A nanobody against a bacterial DUF503 domain-containing protein

The target is a bacterial DUF503 domain-containing protein, with the sequence: MFIYCLEIHLALPCFSLKEKRGIVKSITGRARNRFNVSCAEVARQDNPRVAVLGFVTISPDKGLARTALERVEDWIYEEWPDVEITGEDISLV

The binder, a nanobody numbered sequentially along its chain, starts as: QVQLVESGGGPVEAGGSLRLSCAASGRTDLIKTMAWFRQAPGKEREFLSVLAWSDGSTSIADSVKGRFTMSRDPAKITVYLQMNGLKPEDTAVYYCAAGRSTDDDDPDNPNMYADWGQGTQVTVSS

In silico complex, binder last:
């Protein structure tokens, strides 16, 4: 049994926390529907210009767990072109 | 986000040689490893070779050691598989794959690779 975590750092095109919360809710809500993940904003909640999101998944196969999170990252990159990925880390829990 | 295109396959007589190429494009900054696999009709995908992008070091499967060699051109973001002494049992679709991690890899596991090419057919006649 393998549990992997993606921590992804985003720079947002937002000027208000209201705008940020809309983008974050869209990313996390759509991610839960599209992928086998649990996810949330995990840091920097009071800064409208950045977000730190966490995603976790479980699999009996290490490669499947890791590549599922790599696909989440690719999906964010493709679906939100105005959002910049400034850092990412995928690790075994 | 990484696109991989294999080329150089085709028919070849037993004992012959081929050189396969795999050119990477797109988010090539994500690439940490590149690998060659093959799949013969009715068989599971078989690991052949892996290359670590940081220093170009390679590892090759025992089944093809001495006959197959992997190399790269870092300027073109391209890897190669040189195949010598080809046998009819080498007939397969050959796939290029890219992985985004080097730390806890099992290079033989196809699931460790996020990005795959479409494959190139190699057919070895007797």
């Amino acid at each position: 049994m393998f549990i992997y975590c993606l921590e992804i750092h985003l720079a947002l095109p937002c000027f208000s926390l209201k705008e940020k919360r809309g983008i974050v809710k869209s990313i996390t809500g759509r991610a839960r529907n599209r992928f086998n993940v649990s996810c949330a904003e995990v840091a920097r909640q009071d800064n409208p210009r950045v977000a730190v999101l966490g995603f976790v998944t479980i699999s009996p196969d290490k490669g499947l767990a890791r590549t599922a999170l790599e696909r989440v990252e690719d999906w964010i990159y493709e679906e939100w072109p105005d959002v910049e990925i400034t850092g990412e880390d995928i690790s075994l829990v | 986000q990484v696109q991989l295109v294999e080329s150089g396959g085709g028919p070849v007589e037993a004992g012959g040689s081929l050189r396969l190429s795999c050119a990477a494009s797109g988010r090539t900054d994500l690439i940490k490893t590149m690998a060659w696999f093959r799949q013969a009709p009715g068989k599971e995908r078989e690991f052949l070779s892996v290359l670590a992008w940081s220093d170009g070091s390679t590892s090759i499967a025992d089944s093809v050691k001495g006959r197959f060699t992997m190399s790269r051109d870092p300027a073109k973001i391209t890897v190669y598989l040189q195949m010598n002494g080809l046998k009819p049992e080498d007939t397969a679709v050959y796939y290029c794959a890219a992985g985004r991690s080097t730390d806890d890899d099992d290079p033989d596991n196809p699931n460790m690779y996020a990005d795959w090419g479409q494959g190139t057919q190699v057919t070895v006649s007797s």

All structures and effects on binding described here are computer predictions, not measurements.

What happens when the starting design, the first parent, takes D104G and N111K in CDR3? Binder Asp104 only grazes target Lys62, while Asn111 hydrogen-bonds to target Asp61, rests against Asp61, Gly63 and Leu64, and bonds through its backbone to Thr67. The candidate ranks far lower, with no reliable binding arrangement, and is dropped. A long lysine may not fit where asparagine sits, and glycine may loosen the loop, but the two effects cannot be separated.

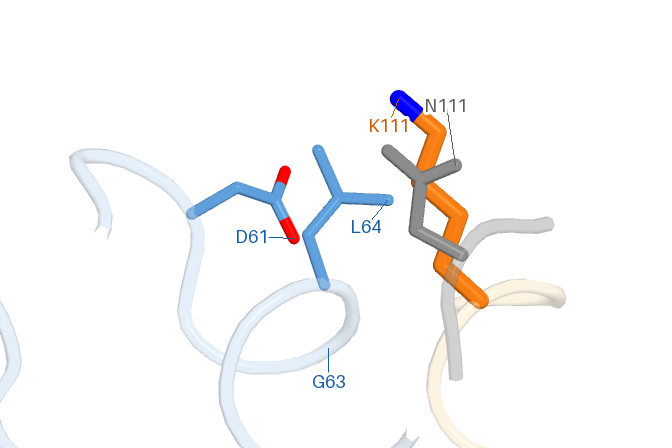
N111K beside target Asp61, Gly63 and Leu64, with the old side chain in gray, the new one in orange and target residues in blue. Each close-up shows one of several predicted models, with close polar atoms joined by dashes; the text goes by what most predictions agree on, which may be fewer bonds.

What does S101A do to a CDR3 serine that lies against target Arg66? The rank is essentially unchanged, and the parent stays. Alanine keeps the same contact, which suggests that the serine hydroxyl contributes little.

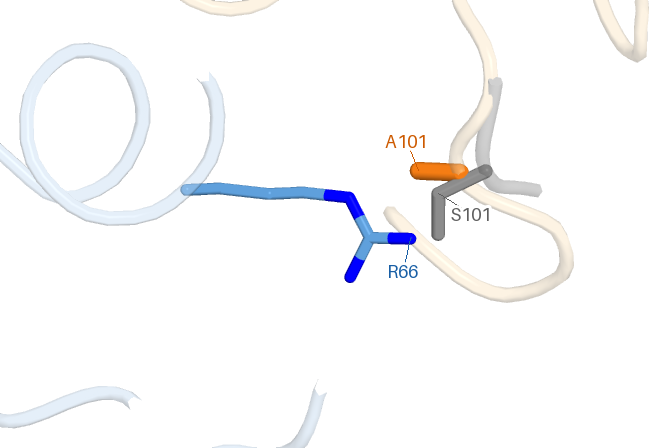
S101A beside target Arg66.

How does the binder respond to D29N in CDR1 with D106E in CDR3, where neither aspartate has a stable contact with the target? This candidate ranks higher and becomes the parent. The new residues make no lasting contact either, but binder Arg27 gains salt bridges to target Glu73 and Asp74, while binder Gln1 loses its contact with Tyr77 and its hydrogen bond to the Asp74 backbone. Removing a negative charge near Arg27 may free it to pair with the target's acids, though neither substitution is tested alone.

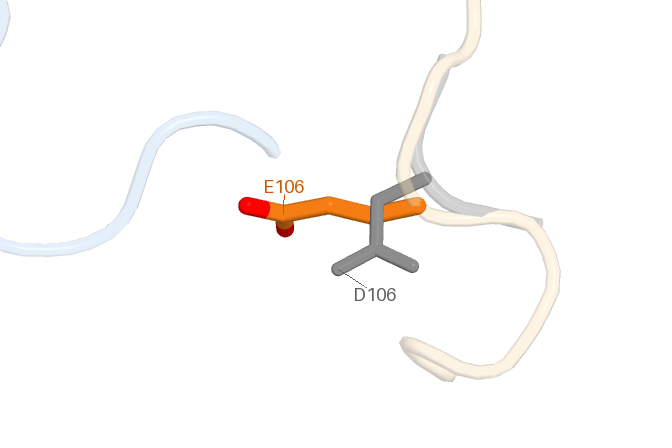
D106E, with no target residue close enough to be drawn.

What comes of pairing D103R with N109F in CDR3? Binder Asp103 brushes target Lys62, and Asn109 hydrogen-bonds to target Asp61. The predicted effect is strongly negative, and the complex has no dependable pose. Arginine brings a positive charge near a lysine, and phenylalanine cannot supply the side-chain hydrogen bond, so either could be responsible.

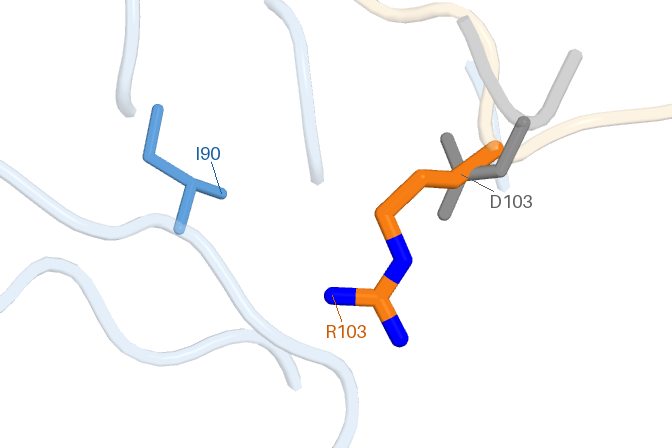
D103R laid onto the parent's pose, with target Ile90.

What is the effect of A114L, at a CDR3 alanine that just reaches target Thr67, Glu70 and Arg71? The candidate ranks higher, and Leu114 is carried forward. Leucine sits firmly against all three residues. Glutamate and arginine have hydrocarbon stems beneath their charged tips, and with the threonine these probably form a patch on the helix that leucine covers better than alanine.

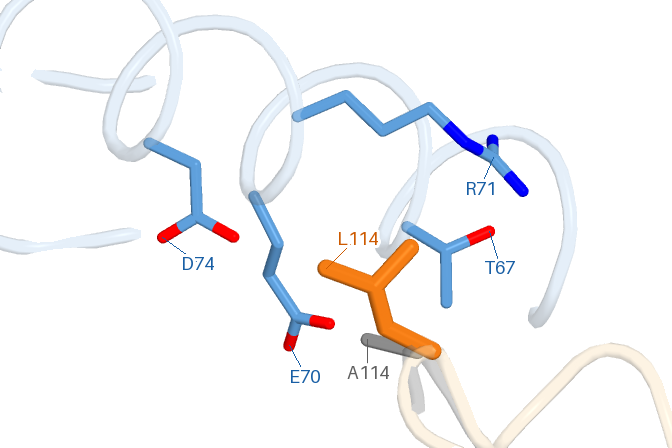
A114L beside target Thr67, Glu70, Arg71 and Asp74.

How does N111Y fare, replacing the asparagine that bonds to target Asp61 and nestles against Gly63 and Leu64? It ranks lower than the parent. Tyrosine preserves the packing and the backbone bond to Thr67, and binder Ser101 gains a hydrogen bond to target Arg66, but position 111 no longer bonds to Asp61. The short amide appears to offer a polar fit that a ring cannot reproduce.

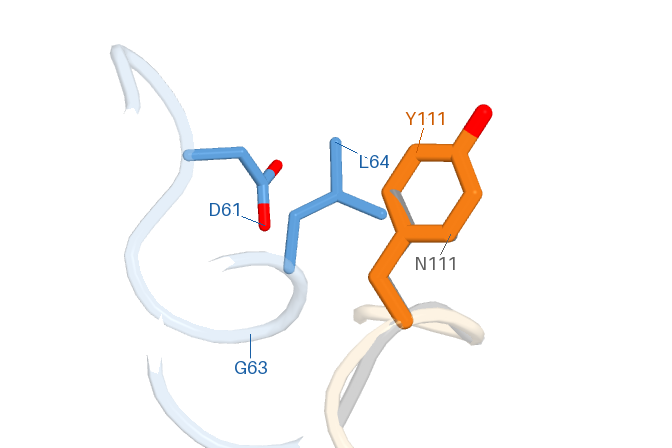
N111Y beside target Asp61, Gly63 and Leu64.

And what if N111G removes that side chain from its place against target Asp61, Gly63 and Leu64? Here the predicted effect is strongly negative. Only the backbone bond to Thr67 survives. Tyrosine loses the hydrogen bond, whereas glycine loses the packing too and falls further, so both roles of Asn111 seem to matter.

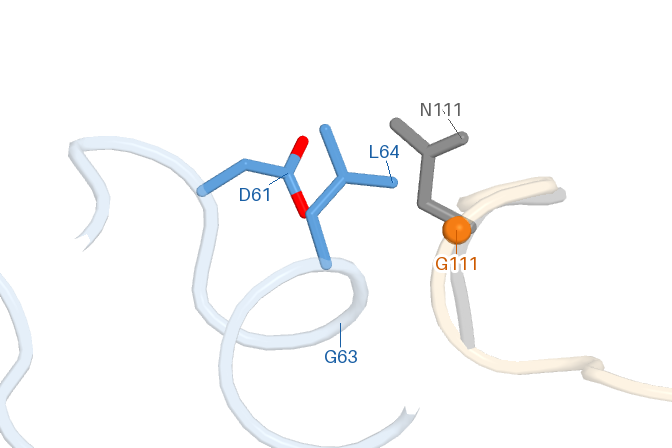
N111G beside target Asp61, Gly63 and Leu64.

What follows from Y113H, at a CDR3 tyrosine in marginal contact with target Thr67? The candidate ranks lower. Histidine touches Thr67 just as lightly, so the contacts do not explain the drop. The tyrosine may help support the shape of the loop.

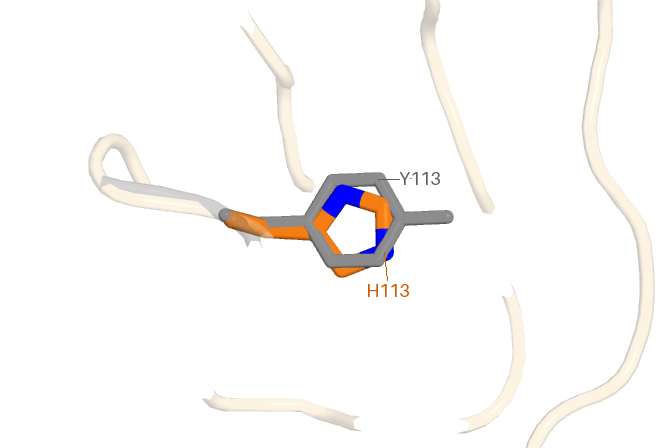
Y113H, with no target residue near enough to be shown.

What does D103N change by neutralizing the binder aspartate that skims target Lys62? The rank holds about level, and the parent keeps Asp103. Asparagine has no persistent target contact, suggesting that this faint interaction is dispensable.

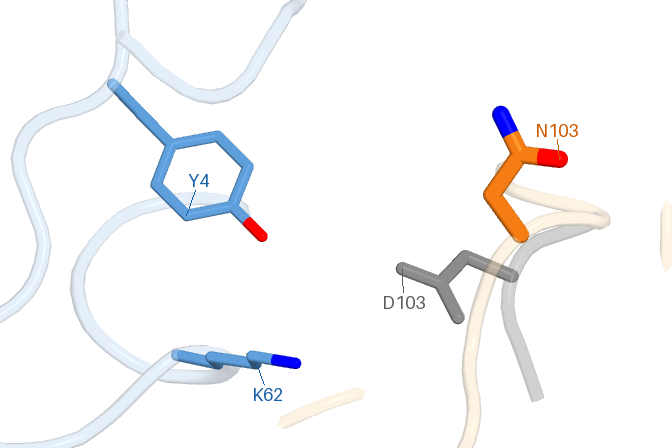
D103N near target Tyr4 and Lys62.

How do R100S and S101P work out together in CDR3? Binder Arg100 leans on target Glu70 and forms a salt bridge with Asp74, while Ser101 lies against Arg66. The pair ranks far lower. Ser100 hydrogen-bonds to Glu70 and, through its backbone, to Arg66, and binder Asp115 is no longer close to the like charge of target Asp74. However, the salt bridge is gone and Pro101 hardly reaches Arg66. The lost charge pair, the rigid proline or both may outweigh the gains.

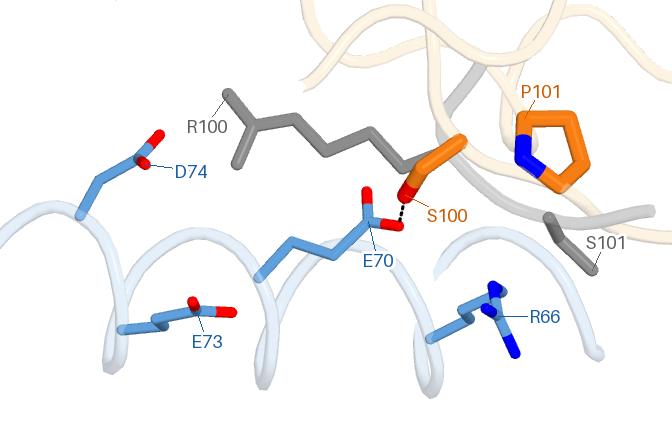
R100S and S101P beside target Arg66, Glu70, Glu73 and Asp74.

What about R27N with L114D? Binder Arg27 pairs with target Glu73 and Asp74 and lies along Tyr77, and Leu114 covers Thr67, Glu70 and Arg71. The predicted effect is strongly negative, with no trustworthy pose. One substitution removes a positive charge facing acids and the other puts an acid near Glu70, so this candidate cannot tell their costs apart.

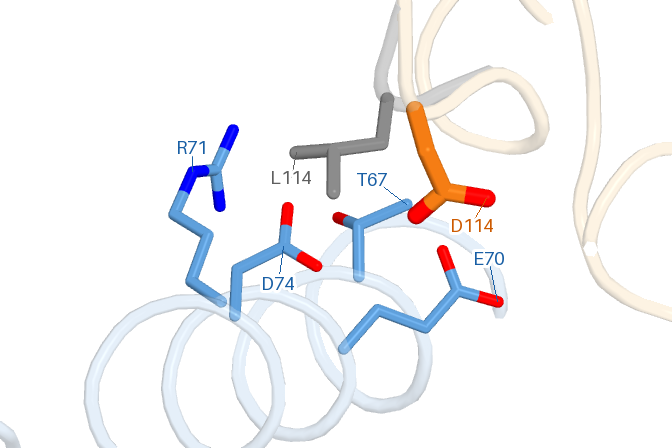
L114D laid onto the parent's pose, with target Thr67, Glu70, Arg71 and Asp74.

What happens with R27K, which keeps the positive charge at the CDR1 position contacting target Glu73, Asp74 and Tyr77? It ranks lower. Lysine still meets Tyr77 but forms neither salt bridge, and a new contact between binder Glu106 and target Lys62 does not compensate. Arginine's longer reach and broad guanidinium group probably let it engage two acids at once.

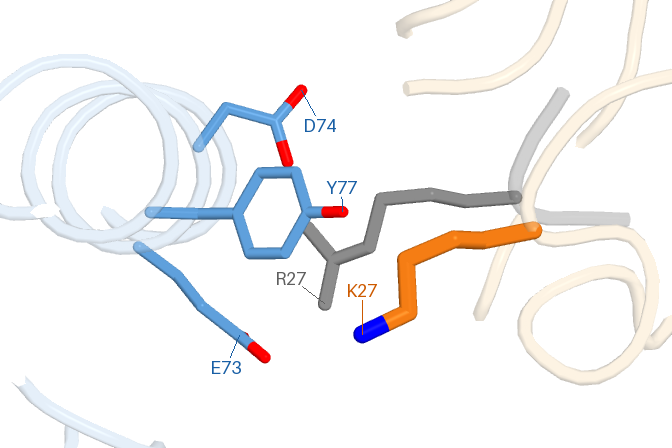
R27K beside target Glu73, Asp74 and Tyr77.

Where does combining D103N with Y113R lead, given that the old residues only lightly touch target Lys62 and Thr67, respectively? The candidate ranks far lower and has no convincing pose. Since D103N alone makes little difference to this parent, Y113R is the likely cause. As with histidine, losing the tyrosine may disturb the loop, and arginine could also crowd the target helix.

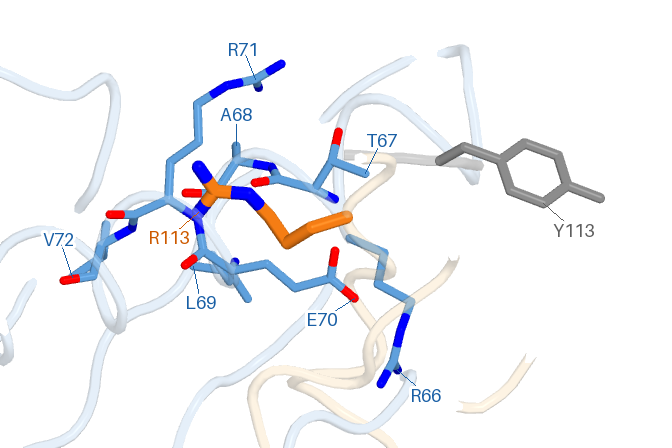
Y113R laid onto the parent's pose, with target Arg66, Thr67, Ala68, Leu69, Glu70, Arg71 and Val72.

How does L30R perform alongside S101A? Binder Leu30, in CDR1, makes glancing contact with target Asp74 and Glu88, and Ser101 rests on Arg66. The predicted effect is positive, and both substitutions enter the new parent. Arg30 forms salt bridges with Glu73 and Asp74, while Ala101 keeps the Arg66 contact. Elsewhere, binder Glu106 meets target Lys62, Met112 leaves it, and Asp115 is no longer close to target Asp74. S101A is neutral on an earlier parent, so the gain probably comes from another arginine facing the acidic patch.

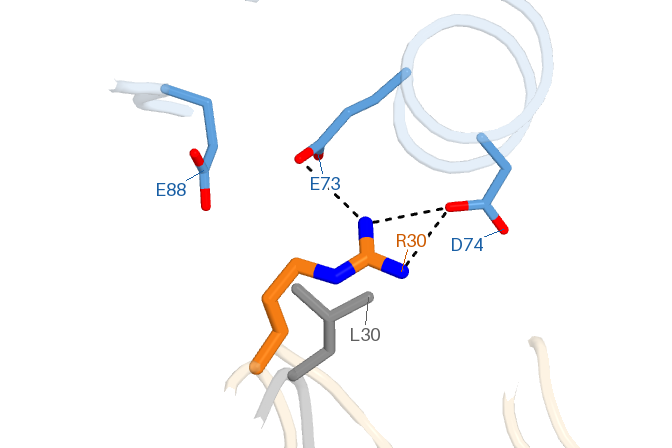
L30R beside target Glu73, Asp74 and Glu88.

What results from R27Q with L114I? Binder Arg27 engages target Glu73, Asp74 and Tyr77, and Leu114 sits over Thr67, Glu70 and Arg71. This pair ranks far lower. Gln27 retains only Tyr77, while Ile114 touches the same three residues as leucine. Hydrogen bonds from binder Gln1 to the Asp74 backbone and from the Arg100 backbone to target Arg66, both present in this parent, also disappear. The missing salt bridges echo the lysine result, but isoleucine's different branching may contribute.

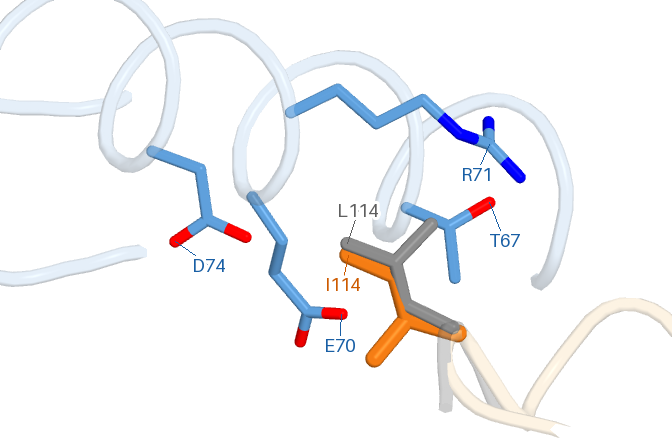
L114I beside target Thr67, Glu70, Arg71 and Asp74.

What does A101V do where the binder's alanine meets target Arg66? The predicted effect is strongly negative. Valine still touches Arg66, but neighboring Arg100 loses its backbone hydrogen bond to that residue. Serine and alanine are about equivalent here, so a branched side chain probably takes up enough room to shift the loop.

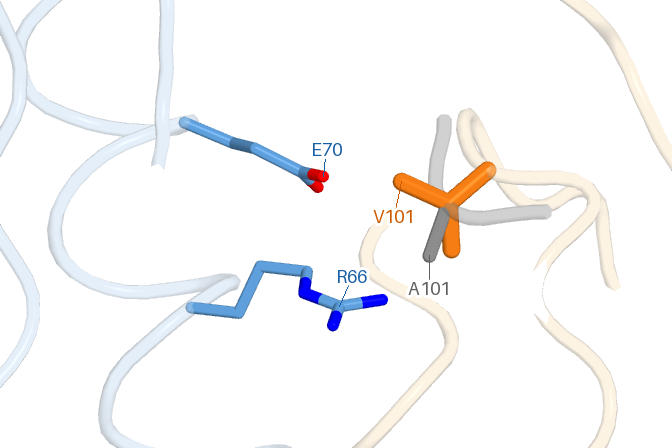
A101V beside target Arg66 and Glu70.

How does L114D behave alone, replacing the leucine that covers target Thr67, Glu70 and Arg71? It ranks far lower, and no binding pose can be assigned with confidence. Aspartate likely gives up the nonpolar packing and is repelled by Glu70 and Asp74, despite the nearby Arg71. This substitution could therefore account for the earlier drop with R27N by itself.

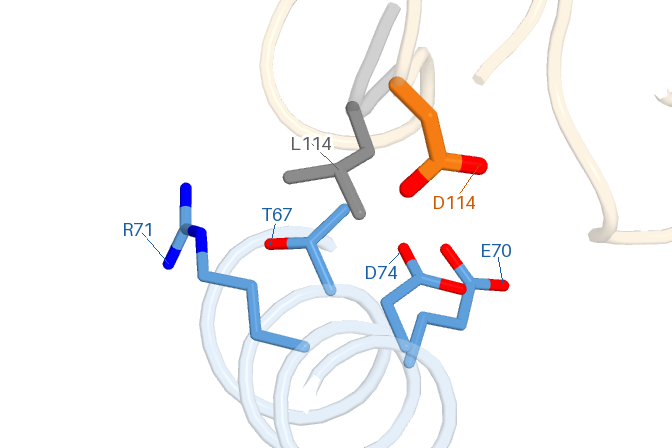
L114D beside target Thr67, Glu70, Arg71 and Asp74.

What if L114P puts proline at that same site against target Thr67, Glu70 and Arg71? The candidate ranks lower, and the parent stays. Proline keeps only the Thr67 contact. Like alanine, it seems too short to cover the patch, and its ring may also constrain the backbone.

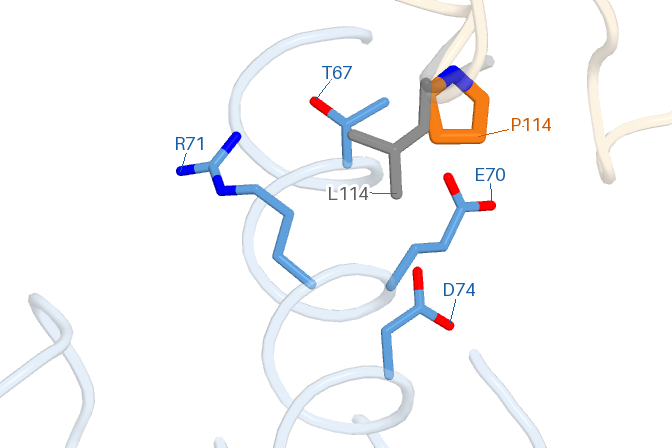
L114P beside target Thr67, Glu70, Arg71 and Asp74.

The best design overall carries D29N, L30R, S101A, D106E and A114L. It ranks far higher than the start and has a confidently predicted interface. Its sequence is: QVQLVESGGGPVEAGGSLRLSCAASGRTNRIKTMAWFRQAPGKEREFLSVLAWSDGSTSIADSVKGRFTMSRDPAKITVYLQMNGLKPEDTAVYYCAAGRATDDDEPDNPNMYLDWGQGTQVTVSS

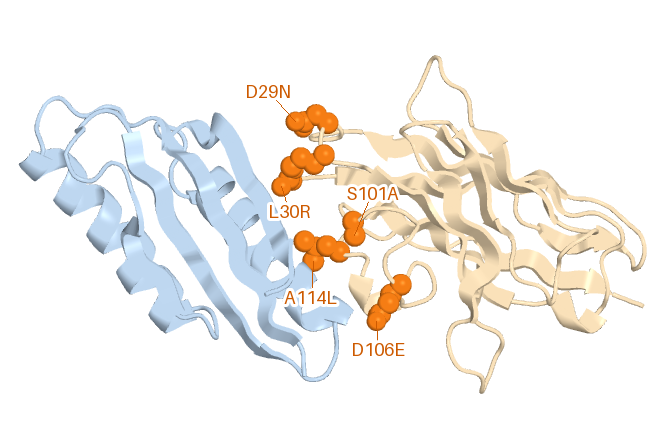
The whole final complex, with the target in pale blue, the binder in pale orange and the side chains that differ from the start as orange spheres.

On this target, the predictions favor arginines facing the acidic helix surface. Binder Arg27 and Arg30 pair with target Glu73 and Asp74, and Arg100 also reaches Asp74. Charge alone seems insufficient at 27, where lysine loses both bridges. Along the same helix, they favor leucine at binder position 114, covering target Thr67, Glu70 and Arg71, and a small alanine or serine at 101 against Arg66.

Near the start of that helix, the predictions favor Asn111, which both bonds to target Asp61 and fits against Gly63 and Leu64. In the final model, binder Asn109 also bonds to Asp61 and Asp105 pairs with target Lys62, though their separate contributions are untested. Tyr113 appears worth keeping despite its slight contact. The choices to avoid for predicted binding are an acid or proline at 114, valine at 101, glycine or tyrosine at 111, histidine or arginine at 113, and substitutions that give up the arginine salt bridges.